The target is a carrier domain-containing protein from Spirosoma.

Target sequence: MTNYERAFQKLQQFLSRTFTLPYSTIAAYQQLQGTLGLSEWEFTEAVVVLETHFGVVLPDEALTPRLTVGELCTLVSQQAGIPNR

Starting nanobody, numbered sequentially along the chain: EVQLVESGGGLVQAGGSLRLSCAASGFDVSKNPMTWYRQAPGKEREWVAAIFLFEPDLYADSVKGRFTISRDNSKNTVYLQMNSLKPEDTAVYYCNVAIASRFVGRPRYWGQGTQVTVSS

Predicted structure:
């Protein structure tokens, strides 16, 4: 399973706990704060959950208010693929 | 203005204990996830422990069972209790918060760090 797929599954688990949503309603194109309606605090926690799970620190400038589920998972996958930087 | 100030580091023999503190100002520790990282000389900064709003506390495998993260909301402070310390725990320990900005990405704030040295 790719790092993108693992990140997507982890994010689905977090979103399922935060919202009463079936997994099938969570799609890569959805904006975390827009379409899914995460607060800034919920969005922040989602980011940190993924960072700690994958042992990465995402670039601050990439974490915009309109970031989608798929874009977040892509960022995580890219950082997890960069050894030691 | 966001500030994080770590304290509680020092020199300790293997098997000993230390309690690190991260005093926060400019935000509420009760409303933001907080993490501890460490960096040994010549090594990458690595994640150690996290305290969340909605998820259980999480620990790196290398410290699980030995370290405990906690917070005291009345003091706006996060702690890292470190037990059964080993020489490989020697590092500068940093606390970190990611706080949403209304106009830019999520700015990240780091403390100055506190040195932990574990001798054999």
């Amino acid at each position: 399973m790719t790092n993108y797929e693992r990140a997507f599954q982890k994010l689905q688990q977090f979103l399922s706990r935060t919202f009463t949503l079936p997994y099938s309603t969570i799609a890569a194109y959805q904006q975390l704060q827009g379409t899914l309606g995460l607060s800034e605090w919920e969005f922040t926690e989602a980011v940190v959950v993924l960072e700690t799970h994958f042992g990465v620190v995402l670039p601050d400038e990439a974490l915009t208010p309109r970031l989608t589920v798929g874009e977040l998972c892509t960022l995580v996958s890219q950082q997890a693929g960069i050894p030691n930087r | 203005e966001v500030q994080l100030v770590e304290s509680g580091g020092g020199l300790v023999q293997a098997g000993g204990s230390l309690r690190l503190s991260c005093a926060a100002s400019g935000f509420d520790v009760s409303k933001n996830p907080m993490t501890w990282y460490r960096q040994a000389p010549g090594k990458e900064r690595e994640w150690v422990a996290a305290i969340f709003l909605f998820e259980p506390d999480l620990y790196a495998d290398s410290v699980k069972g030995r370290f405990t993260i906690s917070r005291d909301n009345s003091k706006n402070t996060v702690y890292l209790q470190m037990n059964s310390l080993k020489p490989e725990d020697t590092a500068v320990y940093y606390c970190n918060v990611a706080i949403a900005s209304r106009f830019v990405g999520r700015p990240r704030y780091w403390g100055q760090g506190t040195q932990v040295t574990v001798s054999s």

All structures and binding effects here are predictions from modelled interfaces, not measurements.

## Trial 1: F52S, S101D, R108I

The binder's F52, in CDR2, rests on target E45, V48 and V49. In CDR3, S101 grazes target E40, while R108 forms salt bridges with target E51 and D60. Binding under these swaps is predicted to be impaired. No reliable pose emerges, so the loss of the ring and the salt bridges is only a possible cause.

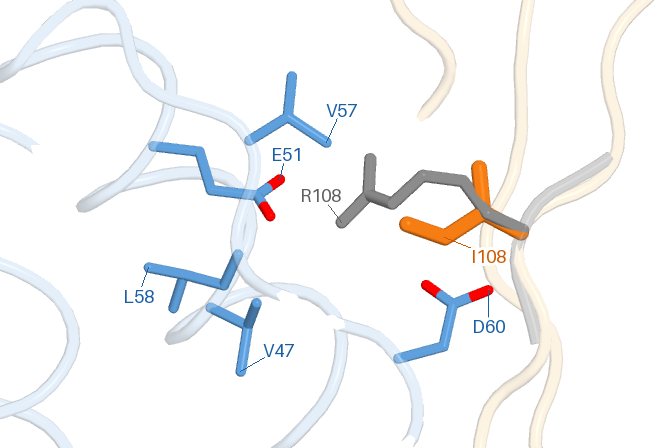
R108I overlaid on the earlier pose near target E51, V57 and D60, with the old side chain gray, the new one orange and target residues blue. Only one of the repeated predictions is pictured each time, with dashes for its possible hydrogen bonds; the discussion ignores those that don't recur across predictions.

## Trial 2: F52K, E55W, A100K

Along with F52, this trial replaces CDR2's E55, which touches target F14 and pairs with R17, and CDR3's A100, which lies against target E40. The combination is likely a setback. Again the pose is uncertain, though lysine plausibly suits the target's valines poorly, and tryptophan cannot form a salt bridge.

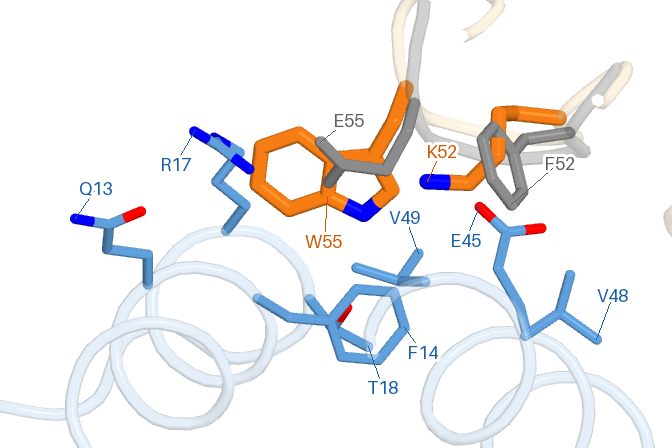
E55W and F52K overlaid on the earlier pose near target F14, R17, V48 and V49.

## Trial 3: A98L

The binder's A98, in CDR3, only just reaches target T44. One would expect the A98L variant to bind far more tightly than the starting design, and it becomes the current lead. Leucine contacts target T44, V47, V48 and L63, apparently filling a hydrophobic space that alanine leaves open. The binder's W110 also meets target V57.

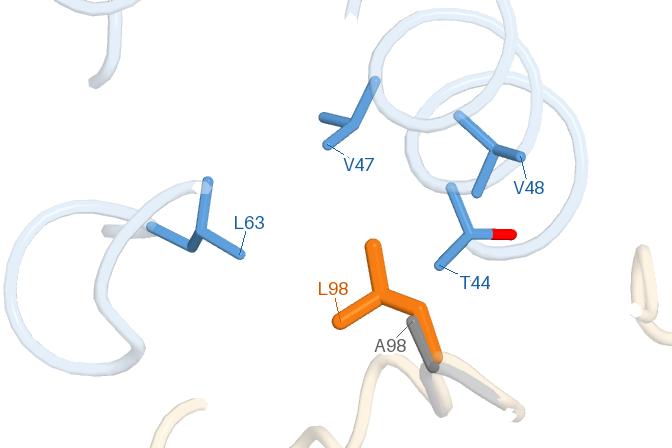
A98L with target T44, V47, V48 and L63.

## Trial 4: L53D, P107Y

In CDR2, L53 leans on target W41 and hydrogen-bonds through its backbone to target E45. CDR3's P107 skims target D60. For this variant, the predicted affinity holds steady, and the lead is unchanged. Aspartate keeps both contacts and adds a hydrogen bond to W41, perhaps offset by repulsion from E45. Tyrosine remains peripheral.

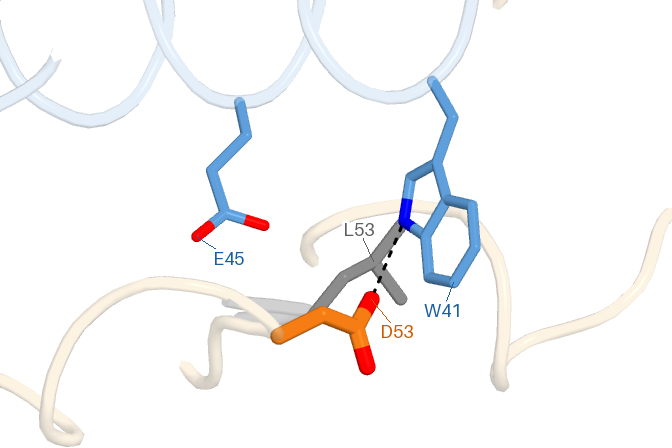
L53D with target W41 and E45.

## Trial 5: L98Q

The binder's L98 sits among target T44, V47, V48 and L63. Due to L98Q, the modelled interaction is severely undermined. Glutamine retains only T44, and the binder's W110 loses target V57. A polar amide seems a poor substitute for leucine on this greasy patch.

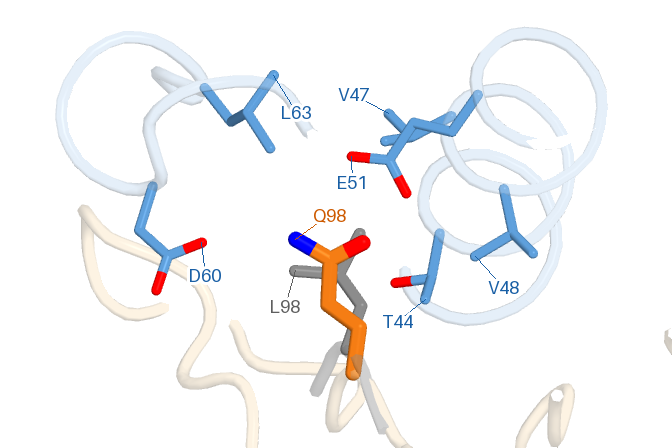
L98Q with target T44, V47, V48 and L63.

## Trial 6: F52P, F54Y

F52 covers target E45, V48 and V49, and its CDR2 neighbor F54 touches target E42 and E45. Binding under this pair is predicted to be impaired. Tyrosine adds contact with target T18, but proline reaches only E45. Uncovering the valines may cost more than tyrosine gains.

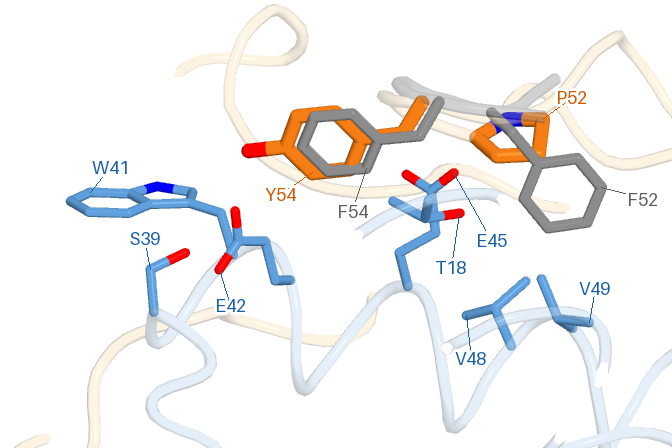
F52P and F54Y with target T18, E42, E45, V48 and V49.

## Trial 7: T35Y, L53M, R108S

CDR1's T35 brushes target V48 and T52, L53 meets target W41 and E45, and R108 engages target E51 and V57. These swaps are likely a major setback. Tyrosine and methionine keep much the same contacts, but serine has no stable partner. The pose shifts, and the binder's P33 and L98 leave target T44. Losing arginine's salt bridge may contribute, as may tyrosine's bulk.

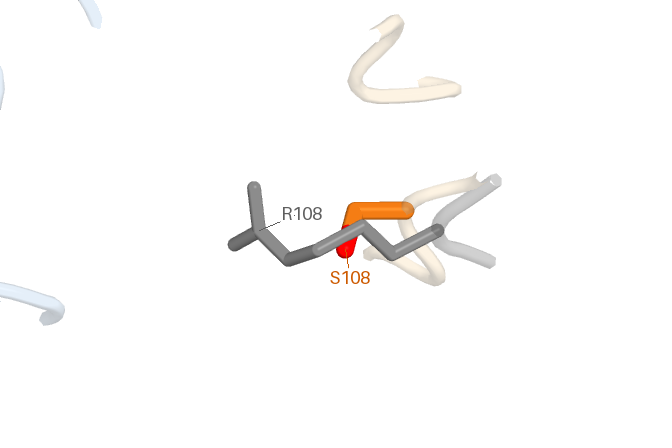
R108S, with the old binder overlaid on the new pose and no target residue near enough to draw.

## Trial 8: L53T

Here L53, which contacts target W41 and E45, changes alone. One would expect the L53T variant to bind about as tightly as the current lead, which stays in place. Threonine gives up W41 but keeps the backbone hydrogen bond to E45, suggesting that leucine's side chain contributes little.

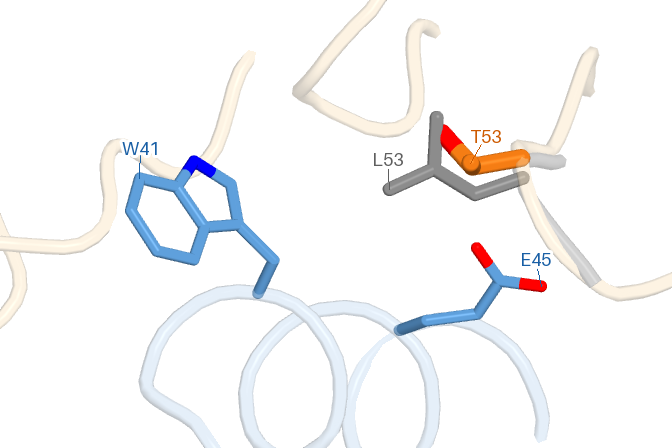
L53T with target W41 and E45.

## Trial 9: N32Y, R106Y

CDR1's N32 has no consistent contact, and in the current lead CDR3's R106 merely grazes target D60. For the double variant, the predicted affinity improves, making it the current lead. Y32 lies against target W41 and T44. Y106 hydrogen-bonds to target Q33 and covers F43, T44 and L63, although the binder's L98 loses target V48. Both rings probably bury more surface, but their shares cannot be separated.

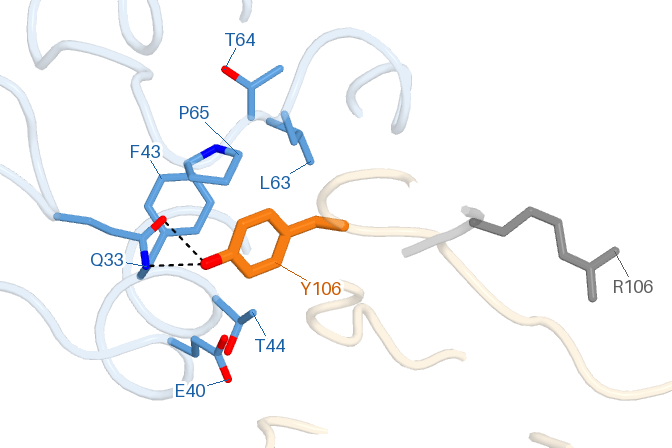
R106Y with target Q33, F43, T44 and L63, the old binder overlaid on the new pose.

## Trial 10: L53V, S101D, P107K

L53 touches target W41 and E45, S101 now has no lasting partner, and P107 skims target D60. Due to these swaps, the modelled interaction is reinforced, and the variant becomes the current lead. Valine keeps only the backbone bond to E45, aspartate makes no stable contact, and lysine barely reaches D60. The contacts do not explain the gain.

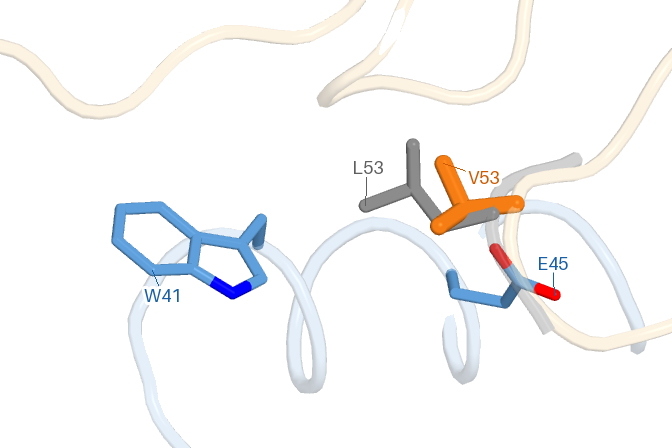
L53V with target W41 and E45.

## Trial 11: L98N

The binder's L98 now contacts target T44, V47 and L63. Binding under L98N is predicted to be impaired. Asparagine only brushes target T44, V48 and E51, and the binder's Y106 loses its hydrogen bond to target Q33. As with glutamine, a polar side chain appears to leave the hydrophobic patch poorly covered.

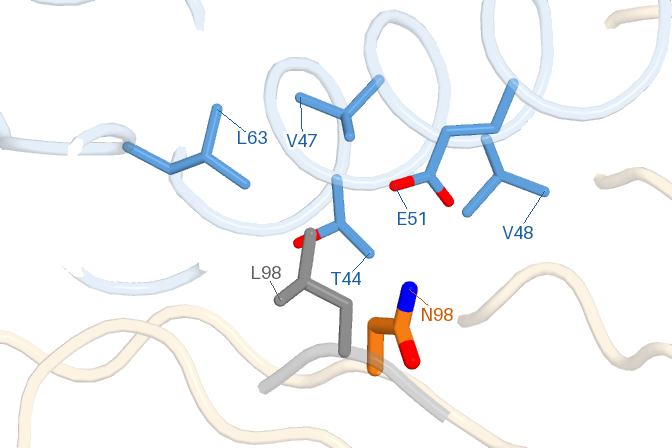
L98N with target T44, V47, V48, E51 and L63.

## Trial 12: L58D

The binder's L58, in CDR2, makes glancing contact with target T52. L58D is likely a wash and is not carried forward. Aspartate finds no regular partner, so this position probably lies too far out to matter much.

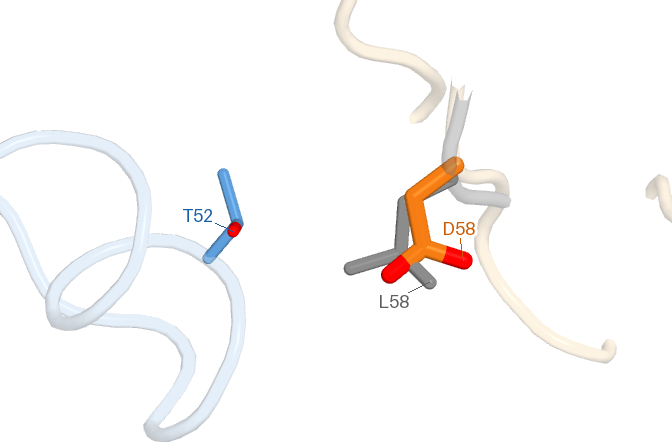
The binder's L58D with target T52.

## Trial 13: L58D, A100P

The binder's L58, at the fringe near target T52, changes together with A100, which touches target E40. One would expect this variant to bind about as tightly as the current lead, which is retained. Aspartate again sits idle, while proline preserves the E40 contact, apparently serving as well as alanine.

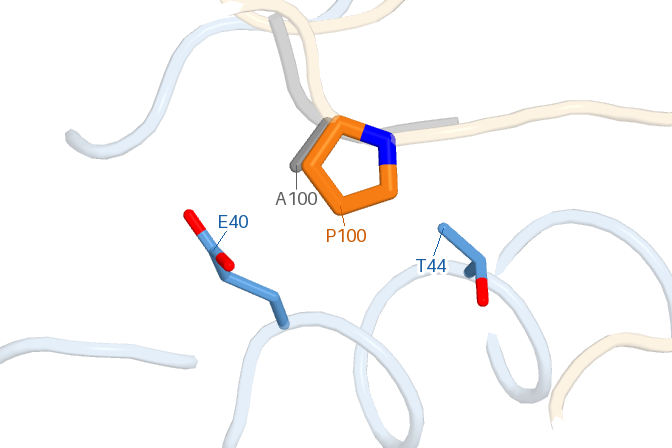
A100P with target E40 and T44.

## Trial 14: K31L, F52N, R108Y

CDR1's K31 grazes target W41, F52 covers target E45, V48 and V49, and R108 pairs with target E51 and D60. For this variant, the predicted affinity declines sharply. Leucine stays marginal, and asparagine loses both valines. Tyrosine hydrogen-bonds to E51 and spreads over target V57, L58, D60 and L63, but forms no salt bridges. Its broader contact seems unable to repay the lost charge pairing and hydrophobic cover.

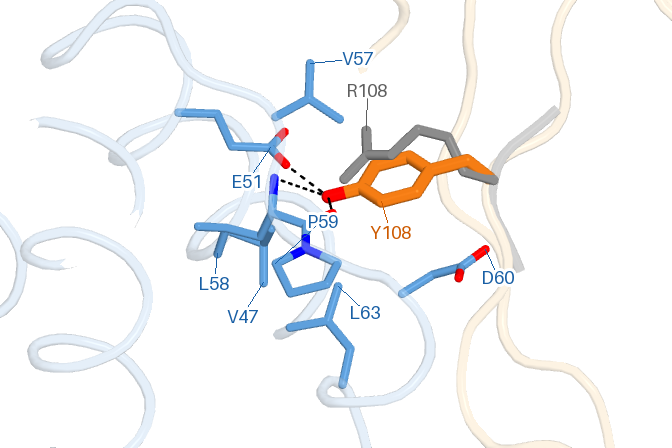
R108Y with target E51, V57, L58, D60 and L63.

## Trial 15: P33E, F52S, A100R

CDR1's P33 rests on target T44, E45 and V48, F52 on target E45, V48 and V49, and A100 on target E40. Due to these swaps, the modelled interaction is severely undermined. Glutamate brings a negative charge close to E45, and serine loses the valines, while arginine keeps E40 and adds target P65. Repulsion and lost packing are both plausible causes.

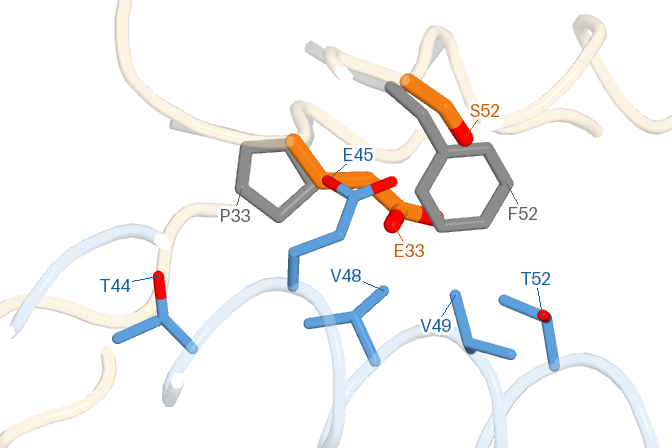
P33E and F52S with target T44, E45, V48 and V49.

## Trial 16: T35N, L98F, Y106F

T35 brushes target V48 and T52, and L98 contacts target T44, V47 and L63. Y106 hydrogen-bonds to target Q33 and covers F43, T44 and L63. Binding under these swaps is predicted to be greatly impaired. Asparagine remains peripheral, and F98 keeps leucine's contacts while adding V48. F106, lacking the hydroxyl, loses the Q33 bond and also leaves L63. That loss may matter, or the larger ring at 98 may crowd the site.

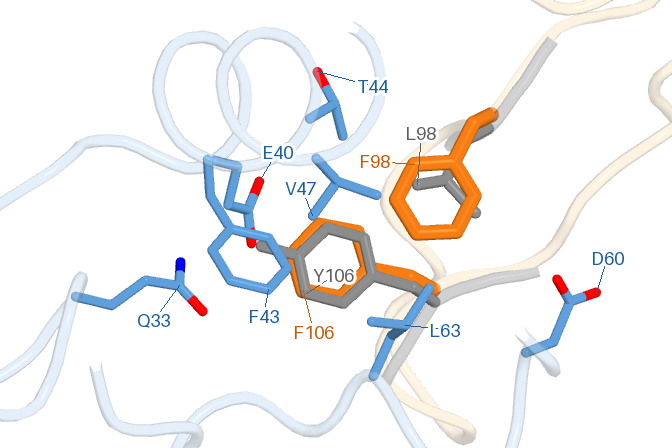
L98F and Y106F with target Q33, F43, T44, V47 and L63.

## Trial 17: P33M, E55L, R108D

P33 lies on target T44, E45 and V48. E55 pairs with target R17 and hydrogen-bonds to T18, while R108 pairs with target E51 and D60. The combination is likely a major setback. No dependable pose is found, but leucine cannot pair with R17, and aspartate would be expected to repel arginine's acidic partners.

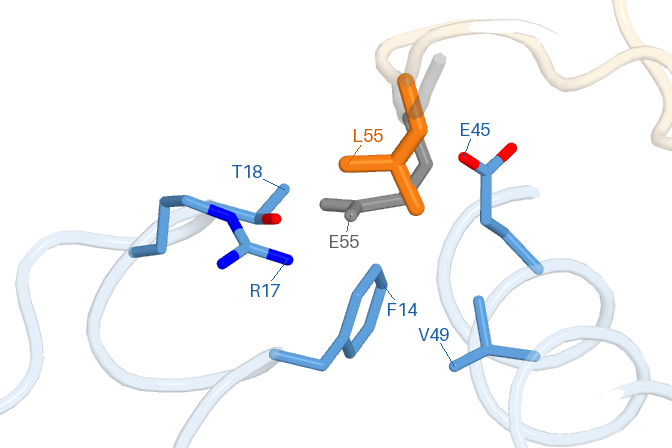
E55L overlaid on the earlier pose near target F14, R17, T18 and E45.

## The resulting design

The best design comes from trial 10 and carries N32Y, L53V, A98L, S101D, R106Y and P107K. It has a confidently modelled interface and is predicted to bind far better than the starting nanobody.

Final sequence: EVQLVESGGGLVQAGGSLRLSCAASGFDVSKYPMTWYRQAPGKEREWVAAIFVFEPDLYADSVKGRFTISRDNSKNTVYLQMNSLKPEDTAVYYCNVLIADRFVGYKRYWGQGTQVTVSS

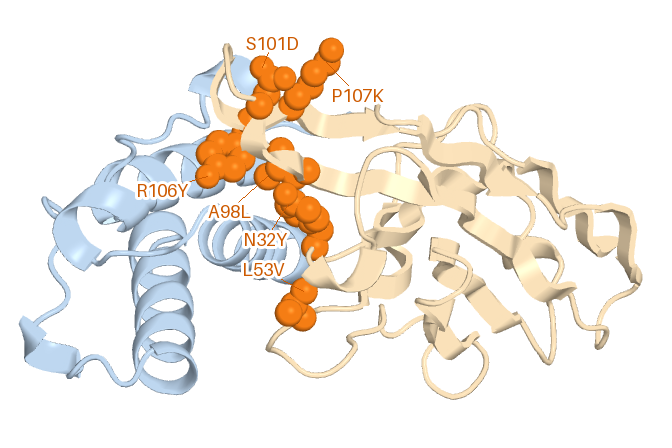
The final complex, with the target pale blue, the binder pale orange and the side chains that differ from the start as orange spheres.

## What the target favors

The predictions favor hydrophobic cover of the target helix spanning W41 to V49, together with nearby L63. The clearest evidence is at binder position 98, where leucine outperforms alanine, glutamine and asparagine. Tyrosines at 32 and 106 help as a pair, one reaching target W41 and the other hydrogen-bonding to target Q33.

They also favor keeping the binder's P33 and F52 over target V48, and complementary charges on either side: E55 against target R17, and R108 against target E51 and D60. Every variant altering these positions fares worse, though always with other swaps present.

Binder position 53 bonds to target E45 through its backbone and accepts varied side chains, while 58 tolerates aspartate and 100 tolerates proline. The changes to avoid are polar amides at 98 and, less certainly, small or polar residues at 52 and acidic residues at 33 or 108, where they would face the target's own acids.